Researcher: A histidine on a loop between helices marks this site on the target, a GTP-binding protein. The binder is an antibody Fv, numbered sequentially along each chain.

The target sequence: MHIEHHPLISEFPEHRAAIHALKLSDAHFNRLAGEFEKLDKAITRAENGEEHLGDLALEVLKKQRLSLKDQLWDSLQKVVPN

The starting design: VH: QVQLVQSGAEVKKPGSSVKVSCKASGGNINTLSLSWVRQAPGQGLEWMGWILPIVGFANYAQKFQGRVIITADESSNTAYMELNSLKSEDTAVYYCAKFGLRAKYTDSGRVLGVDSIWGQGTMVTVSS VL: DIVLTQTPLSLPVSLGDQASISCRSSQSILYSGGDIYLHWYLQKPGQSPKLLIYKVSNRVSGVPDRFSGSGSGTDFTLKISRVEAEDLGVYFCSQMDHNDRTTFGAGTKLELK

Predicted starting complex, target first:
Amino acid sequence: MHIEHHPLISEFPEHRAAIHALKLSDAHFNRLAGEFEKLDKAITRAENGEEHLGDLALEVLKKQRLSLKDQLWDSLQKVVPN
Amino acid sequence: QVQLVQSGAEVKKPGSSVKVSCKASGGNINTLSLSWVRQAPGQGLEWMGWILPIVGFANYAQKFQGRVIITADESSNTAYMELNSLKSEDTAVYYCAKFGLRAKYTDSGRVLGVDSIWGQGTMVTVSS
Amino acid sequence: DIVLTQTPLSLPVSLGDQASISCRSSQSILYSGGDIYLHWYLQKPGQSPKLLIYKVSNRVSGVPDRFSGSGSGTDFTLKISRVEAEDLGVYFCSQMDHNDRTTFGAGTKLELK
């Protein structure tokens, strides 16, 4: 099982170009995207059995990942559609 | 390959506080869940709480709720445990530790291994 | 909180003896996925604890096969088939529950007669 290289693109596949553009042009977006990817990796490792986390720890990580996803989505929705 | 290096021994008076540090090397602290465990002289191990540094969430054993604060600082790659209102029965060696399973990959496939990473311990002595 | 009760608290042996250490939990520690996060540590004087057995019966890489763990329900056992000098020290069982809380047994001191 390999780790996906671009989990943010997996969440928003139709916004691949916007994600790349914002990561280059918007430091805040780039920071949040990095945090999302770190959390996604940690959660994936726990769910694959690569690291043991109890239910509380995993819930805390999943809630933060969802919060970051929502913030990233808000930024993506503000990009002018073409 | 991650190592946990703790601050040095401390001697404290009753009623004071102590803050023990635990610096991660060979890895980023945000990729760890860290526990604090103490051991009084000649006694067993007592879990105090843990932290998820990546999100700054800490949880504590009931016995220490209200007296212990566990924090982490990403910029220094260091976790901290602060114990307030010290009493003589708080005299102990304090450890930071990571408990967990880790996957290892071999030619024959994925094998679950376990690596328990402990700091060297910090002796805290509380005396008048 | 889940209490782990170890017996005996002191286990005097001669080198070459078989040793058996019990750890009993106050309630079931079975996870919903069928796993039991019951572990065994050895602590030698002046050292941090070192993990020997994880999830009841799995030896950590490098741990000799004279160490074996077993158990089910609330009763768990660590066995050493032939005690060597390097095995002396204090053995602890531990568990982590669903809320990421850890508890330890009181310890069993394996020492020479």
């Amino acid at each position: 099982m390999h780790i996906e290289h671009h989990p943010l693109i997996s969440e928003f596949p139709e916004h691949r170009a916007a994600i790349h553009a914002l990561k280059l042009s918007d430091a805040h977006f780039n920071r949040l995207a990095g945090e999302f990817e770190k959390l996604d990796k940690a959660i994936t490792r726990a769910e694959n059995g690569e690291e043991h986390l109890g239910d509380l720890a995993l819930e805390v990580l999943k809630k933060q990942r969802l919060s970051l996803k929502d913030q990233l989505w808000d930024s993506l929705q503000k990009v002018v559609p073409n | 390959q991650v190592q946990l290096v703790q601050s040095g021994a401390e001697v404290k008076k009753p009623g004071s506080s102590v803050k023990v540090s635990c610096k991660a090397s060979g890895g980023n602290i945000n990729t760890l869940s860290l526990s604090w465990v103490r051991q009084a002289p000649g006694q067993g191990l007592e879990w105090m709480g843990w932290i998820l540094p990546i999100v700054g969430f800490a949880n504590y054993a009931q016995k220490f709720q209200g007296r212990v604060i566990i924090t982490a600082d990403e910029s220094s790659n260091t976790a901290y445990m602060e114990l307030n209102s010290l009493k003589s029965e708080d005299t102990a060696v304090y450890y930071c530790a990571k408990f967990g399973l880790r996957a290892k990959y071999t030619d024959s496939g994925r094998v679950l291994g376990v690596d328990s990473i402990w700091g060297q311990g910090t002796m805290v002595t509380v005396s008048s | 909180d889940i209490v782990l009760t170890q017996t005996p608290l002191s286990l005097p042996v001669s080198l070459g003896d078989q040793a058996s250490i019990s750890c009993r939990s106050s309630q079931s520690i079975l996870y919903s996925g069928g796993d039991i996060y019951l572990h065994w540590y050895l602590q030698k004087p002046g050292q941090s604890p070192k993990l020997l057995i994880y999830k009841v019966s799995n030896r950590v890489s490098g741990v000799p096969d004279r160490f074996s763990g077993s158990g089910s329900g609330t009763d768990f056992t660590l066995k050493i088939s032939r005690v060597e000098a390097e095995d002396l020290g204090v053995y602890f069982c531990s568990q982590m529950d669903h809320n990421d809380r850890t508890t330890f047994g009181a310890g069993t001191k394996l020492e020479l007669k």

How do they meet?

Modeller: Every structure and outcome here is a computational prediction about the interface, not a measurement. VL Tyr31, Tyr37 and Met96 surround target His52, while VL Asp100 hydrogen-bonds to the target backbone just beyond it. VH Trp50, Leu52, Ile54, Val55 and Phe57, all in CDR-H2, cover a largely hydrophobic patch on the helices. Each variant is compared with its parent, the best design so far.

Researcher: What does glutamate in place of VL Tyr37 do to the strength of the complex?

Modeller: It strengthens the modelled complex, and this variant becomes the parent. Tyrosine both lies against target His52 and hydrogen-bonds to it; glutamate keeps just the bond. A carboxylate may suit the histidine better, but contacts also shift elsewhere: VL Asp100 gains a bond to the backbone of target Asp55, while VL His98 loses its backbone bonds.

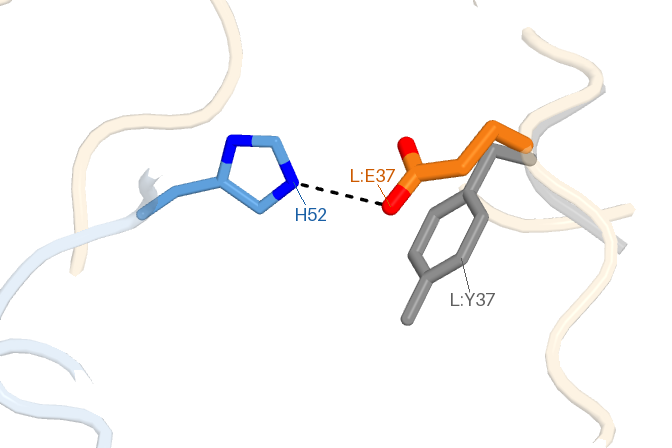
Glutamate in place of VL Tyr37 beside target His52, with the old binder laid onto the new pose, the old side chain gray, the new orange and the target blue. Each close-up shows one of several predicted models, with close polar atoms joined by dashes; the text follows the consensus of the predictions, so the two can differ.

Researcher: Does arginine in place of VL His98 improve binding to the target?

Modeller: No, the prediction is roughly neutral, so the parent stays. Histidine hydrogen-bonds to target Asp55, whereas arginine only grazes Asp55 and Leu56. Offering a positive charge near that acid produces no salt bridge.

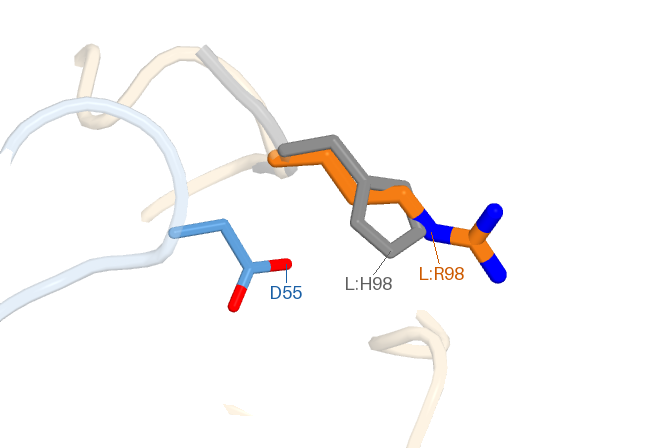
Arginine in place of VL His98, with target Asp55.

Researcher: Is the variant with tyrosine in place of VH Phe57 a poorer binder than the parent?

Modeller: No, it is predicted to be equivalent, and it is not kept. Either ring rests against target Leu56 and Val60, and the added hydroxyl finds no partner there.

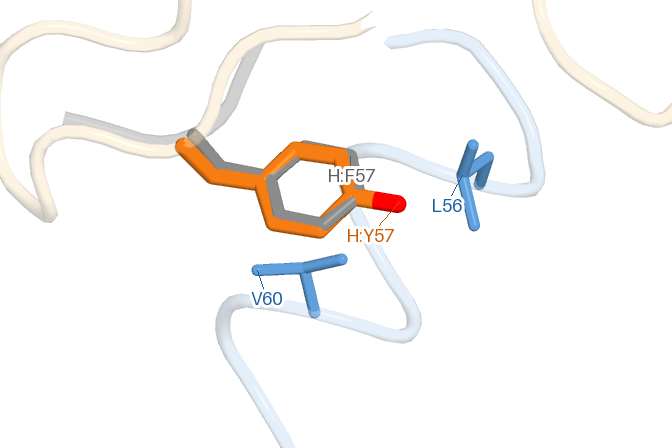
Tyrosine in place of VH Phe57, with target Leu56 and Val60.

Researcher: Would aspartate in place of VH Leu52 be worth keeping?

Modeller: No, predicted binding declines sharply. Leucine nestles against target Ala57, Val60 and Leu61, but with aspartate the binder cannot be placed reliably. Burying a charge among those nonpolar side chains is probably costly.

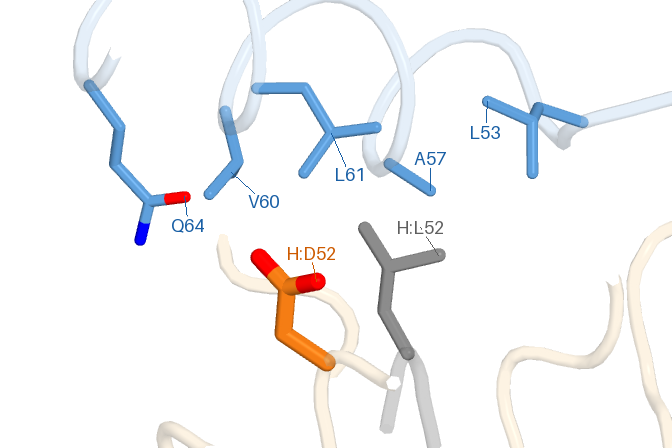
Aspartate in place of VH Leu52, with target Ala57, Val60 and Leu61.

Researcher: What does arginine in place of VH Leu52 do to the complex?

Modeller: It greatly weakens predicted binding and is dropped. Leucine's hydrophobic contacts again give way to an uncertain pose. With either charge faring badly, the patch appears to need a nonpolar partner.

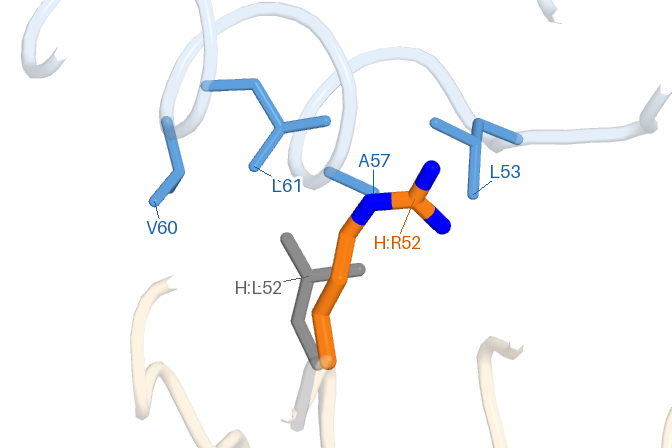
Arginine in place of VH Leu52, laid onto the parent's pose, with target Ala57, Val60 and Leu61.

Researcher: Does tryptophan in place of VH Phe57, with histidine in place of VL Asp100, improve binding?

Modeller: No, computed binding is far worse, so neither is kept. In the parent, the phenylalanine covers target Leu56 and Val60, and the aspartate bonds to the backbone of target Asp55, Leu56 and Ala57. The variant has no dependable pose, and the blame cannot be divided between the mutations.

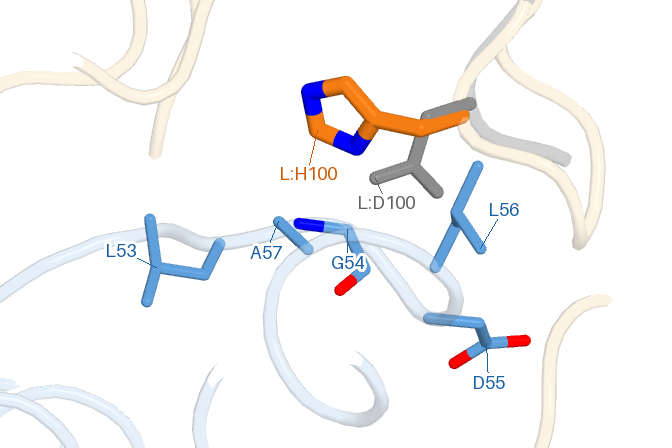
Histidine in place of VL Asp100, laid onto the parent's pose, with target Leu53 through Ala57.

Researcher: Is the variant with tyrosine in place of VL Met96 a poorer binder?

Modeller: Yes, it is predicted to be poorer, and the parent stands. Methionine brushes target His52 and Gly54, and tyrosine only His52. A rigid ring may fit less easily, though such faint contacts explain little.

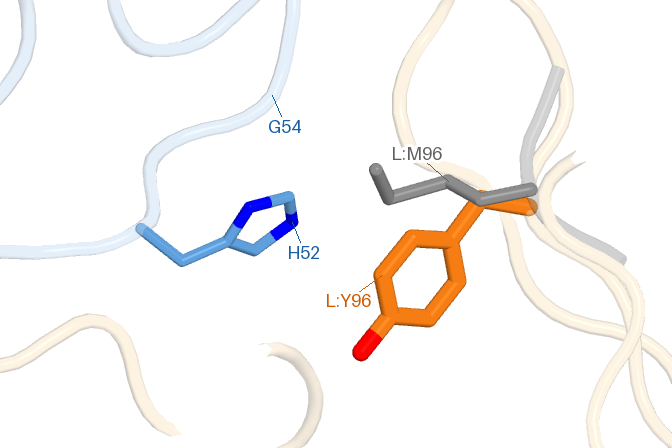
Tyrosine in place of VL Met96, with target His52 and Gly54.

Researcher: Would serine in place of VH Arg102, together with glutamate in place of VL Asp100, be worth adopting?

Modeller: No, expected binding falls steeply. Serine trades arginine's packing against target Gly49 and His52 for glancing contacts. Glutamate bonds to the backbone of target Gly54 and Ala57 but misses Asp55 and Leu56. Its extra length may spoil the geometry, although either mutation could be responsible.

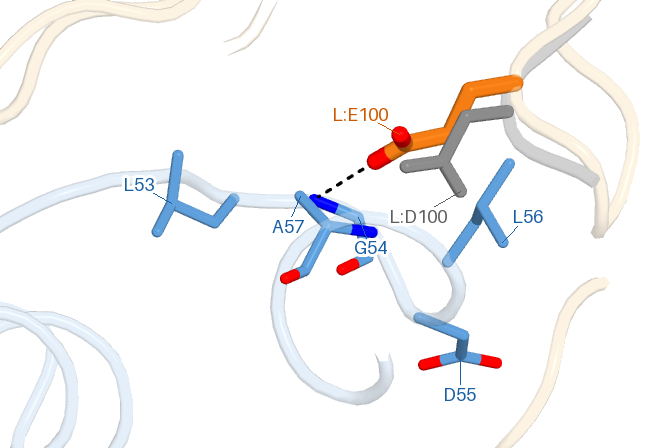
Glutamate in place of VL Asp100, with target Leu53 through Ala57.

Researcher: What do glycine in place of VH Leu32 and threonine in place of VL Ile36 do to the complex?

Modeller: They are predicted to strengthen it, and both enter the parent. Neither original residue holds a steady contact with the target, nor does the threonine. Glycine just reaches target Glu51 and Leu53, and the salt bridge from VH Lys98 to target Glu51 disappears. The contacts do not explain this gain, and neither mutation can be credited alone.

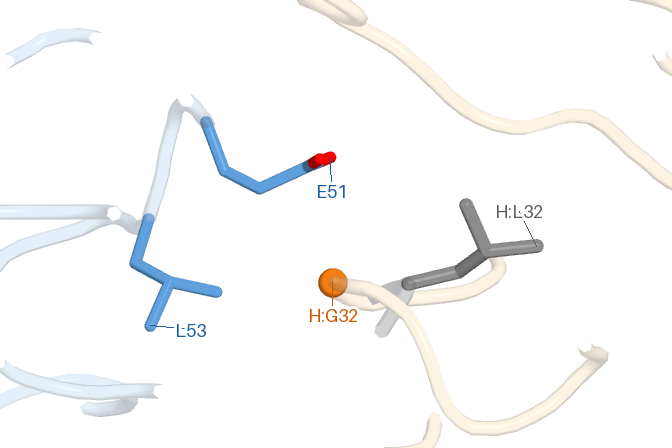
Glycine in place of VH Leu32, with target Glu51 and Leu53.

Researcher: On this parent, does tyrosine in place of VH Phe57 improve binding?

Modeller: No, it is again roughly neutral in the prediction, and phenylalanine stays. Both rings now lean on target Val60, which suggests that the hydroxyl adds little.

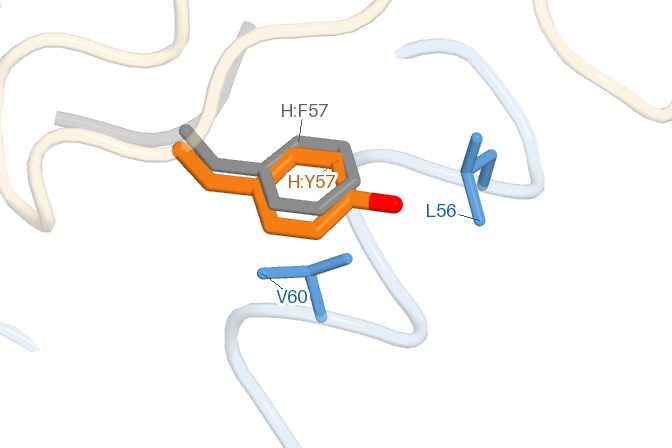
Tyrosine in place of VH Phe57, with target Leu56 and Val60.

Researcher: Does isoleucine in place of VH Leu101 make a poorer binder?

Modeller: No, an equivalent one by prediction, so the parent holds. Leucine only skims target Glu51. Isoleucine makes a backbone hydrogen bond with it and meets target His52, yet these added contacts bring no clear benefit.

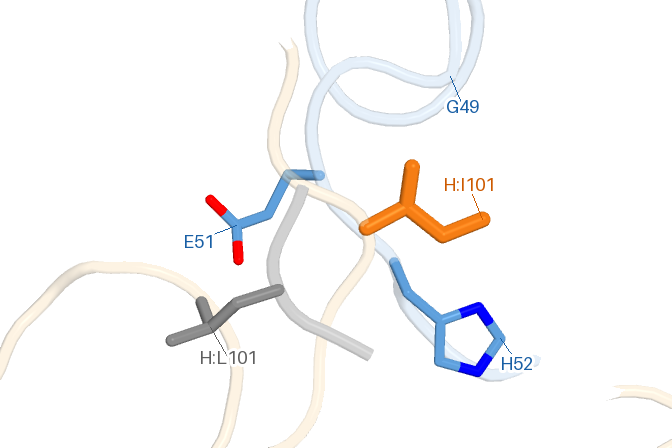
Isoleucine in place of VH Leu101, with target Gly49, Glu51 and His52.

Researcher: Would tyrosine in place of VL Asp100 be worth keeping?

Modeller: No, modelled binding drops heavily. Tyrosine hydrogen-bonds to target His52 and lies along His52, Leu53 and Gly54, but gives up aspartate's bonds to the backbone of target Asp55, Leu56 and Ala57. Those residues begin a helix, where exposed backbone NH groups welcome a carboxylate. Losing that cap probably outweighs the new contacts, and here the mutation acts alone.

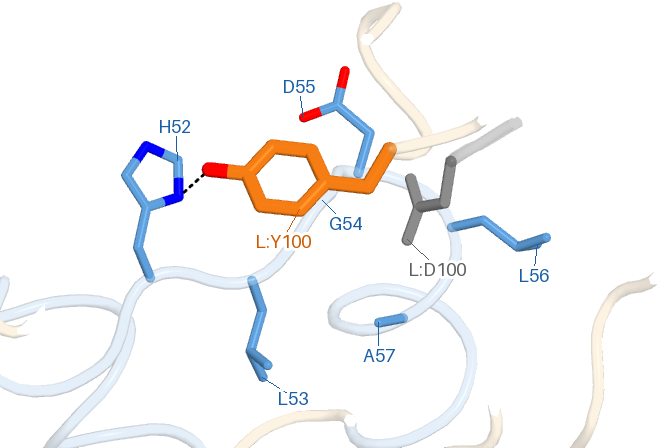
Tyrosine in place of VL Asp100, with target His52 through Ala57.

Researcher: What does methionine in place of VH Leu52 do to the strength of the complex?

Modeller: It weakens the predicted complex, so leucine stays. Both contact target Ala57, Val60 and Leu61, so the partners alone do not explain it. Leucine's compact, branched shape may fit better than a flexible chain.

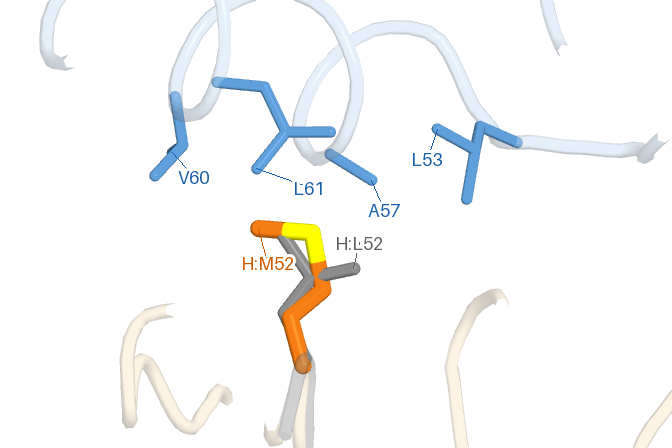
Methionine in place of VH Leu52, with target Ala57, Val60 and Leu61.

Researcher: Does serine in place of VH Leu101 improve binding?

Modeller: No, computed binding is about level, and serine is not adopted. Each residue makes only slight contact with target Glu51, so the side chain seems to contribute little.

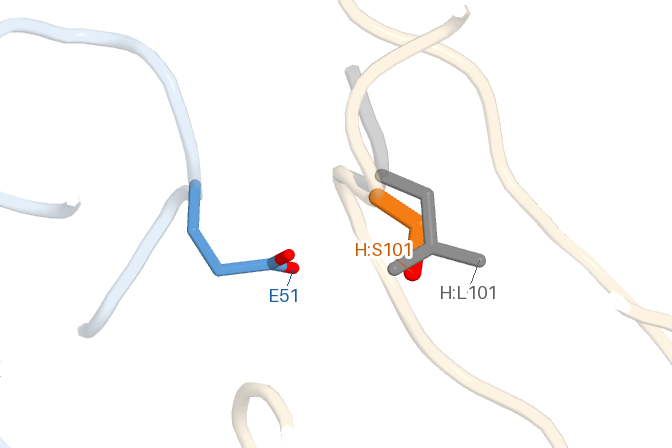
Serine in place of VH Leu101, with target Glu51.

Researcher: Is the variant with asparagine in place of VH Arg102 a poorer binder?

Modeller: No, it is expected to bind comparably, and the parent is unchanged. Arginine sits against target Glu50 and Glu51; asparagine does too, and adds His52. Despite those acidic neighbours, the positive charge appears dispensable.

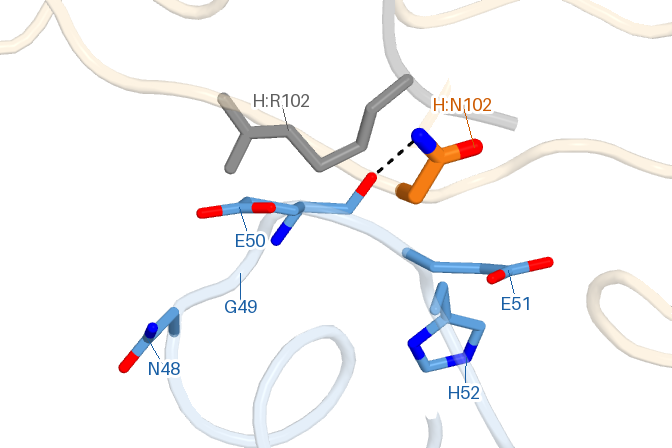
Asparagine in place of VH Arg102, with target Asn48 through His52.

Researcher: Would aspartate in place of VH Thr31, plus serine in place of VL Asp100, be worth adopting?

Modeller: No, predicted binding is much worse. Where threonine grazes target Glu51, the new aspartate forms a salt bridge with target Arg45. Serine, however, bonds only to the backbone of target Gly54. The pose shifts, and VH Trp50 and Leu52 lose target Ala57. The missing helix cap is a plausible cause, though this pair does not isolate it.

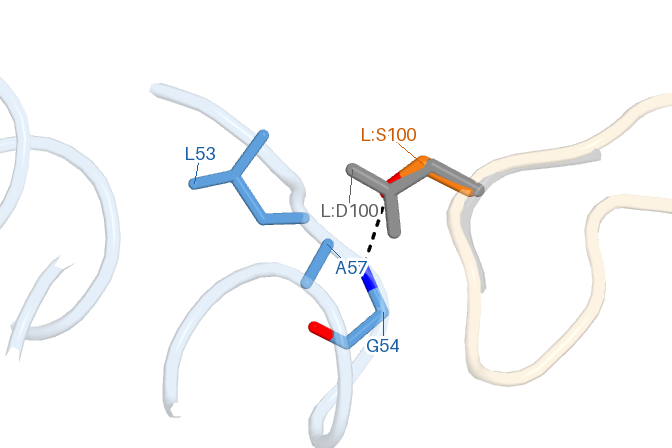
Serine in place of VL Asp100, with the old binder laid onto the new pose, beside target Leu53, Gly54 and Ala57.

Researcher: What does histidine in place of VH Ser33 do to the complex?

Modeller: It strengthens predicted binding and joins the parent. Serine lightly touches target Leu53, and histidine adds only a faint contact with target His52, so the benefit may be indirect. VH Phe57 regains target Leu56, and VL His98 and Asn99 bond to the backbone of target Asp55 and Leu56, respectively. Meanwhile VL Glu37 loses its bond to target His52, and VL Asp100 its bond to target Asp55.

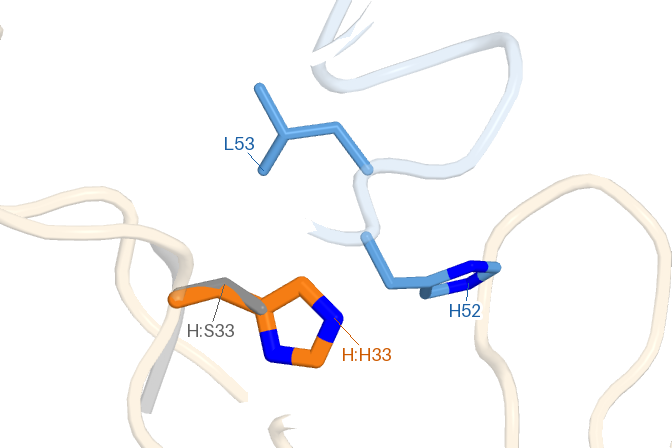
Histidine in place of VH Ser33, with target His52 and Leu53.

Researcher: With that histidine present, does isoleucine in place of VH Leu101 improve binding?

Modeller: No, the prediction hardly moves, and leucine stays. Leucine brushes target His52, while isoleucine has no lasting target contact, consistent with a peripheral position.

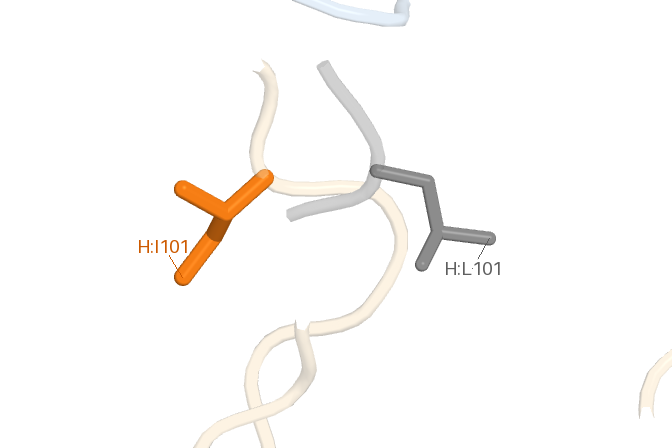
Isoleucine in place of VH Leu101, with the old binder laid onto the new pose.

Researcher: Which design comes out best overall?

Modeller: The one carrying VH Gly32 and His33 with VL Thr36 and Glu37. It is predicted to bind far better than the start, with a confidently modelled interface.

Its sequence: VH: QVQLVQSGAEVKKPGSSVKVSCKASGGNINTGHLSWVRQAPGQGLEWMGWILPIVGFANYAQKFQGRVIITADESSNTAYMELNSLKSEDTAVYYCAKFGLRAKYTDSGRVLGVDSIWGQGTMVTVSS VL: DIVLTQTPLSLPVSLGDQASISCRSSQSILYSGGDTELHWYLQKPGQSPKLLIYKVSNRVSGVPDRFSGSGSGTDFTLKISRVEAEDLGVYFCSQMDHNDRTTFGAGTKLELK

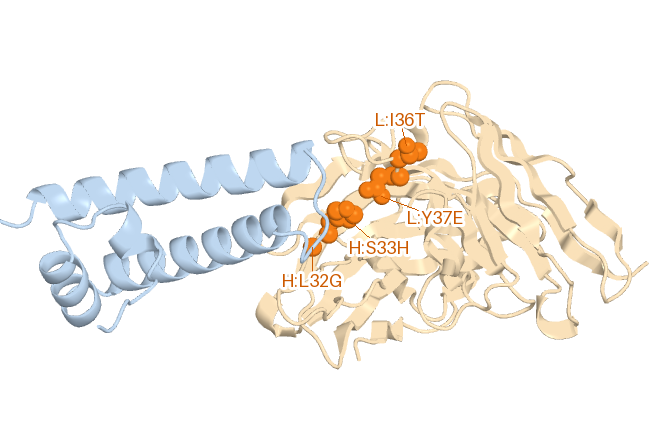
The whole final complex, with the target pale blue, the binder pale orange and side chains that differ from the start as orange spheres.

Researcher: What does this target want from a binder?

Modeller: The predictions favor a hydrophobic CDR-H2 against the target's helices: VH Trp50, Leu52, Val55 and Phe57 over target Leu56, Ala57, Val60 and Leu61, with VH Ile54 beside target Lys38 and Leu39. Leucine is preferred at VH 52, where methionine is worse and charges far worse. Phenylalanine or tyrosine serves at VH 57.

At the target's loop, they favor aspartate at VL 100, which in the final design bonds to target His52 and the backbone of Gly54. Every variant replacing it fares far worse, though only tyrosine is tested alone. VL His98 and Asn99 hold the adjoining target backbone, and VL Tyr31 and Met96 flank target His52. Nearby, glutamate beats tyrosine at VL 37, histidine beats serine at VH 33, and VH Gly32 and VL Thr36 help as a pair. VH 101 and 102 tolerate the single mutations tried.

The changes to avoid, by these predictions, are a charge at VH 52, tyrosine at VL 96 and giving up VL Asp100, even for new contacts elsewhere.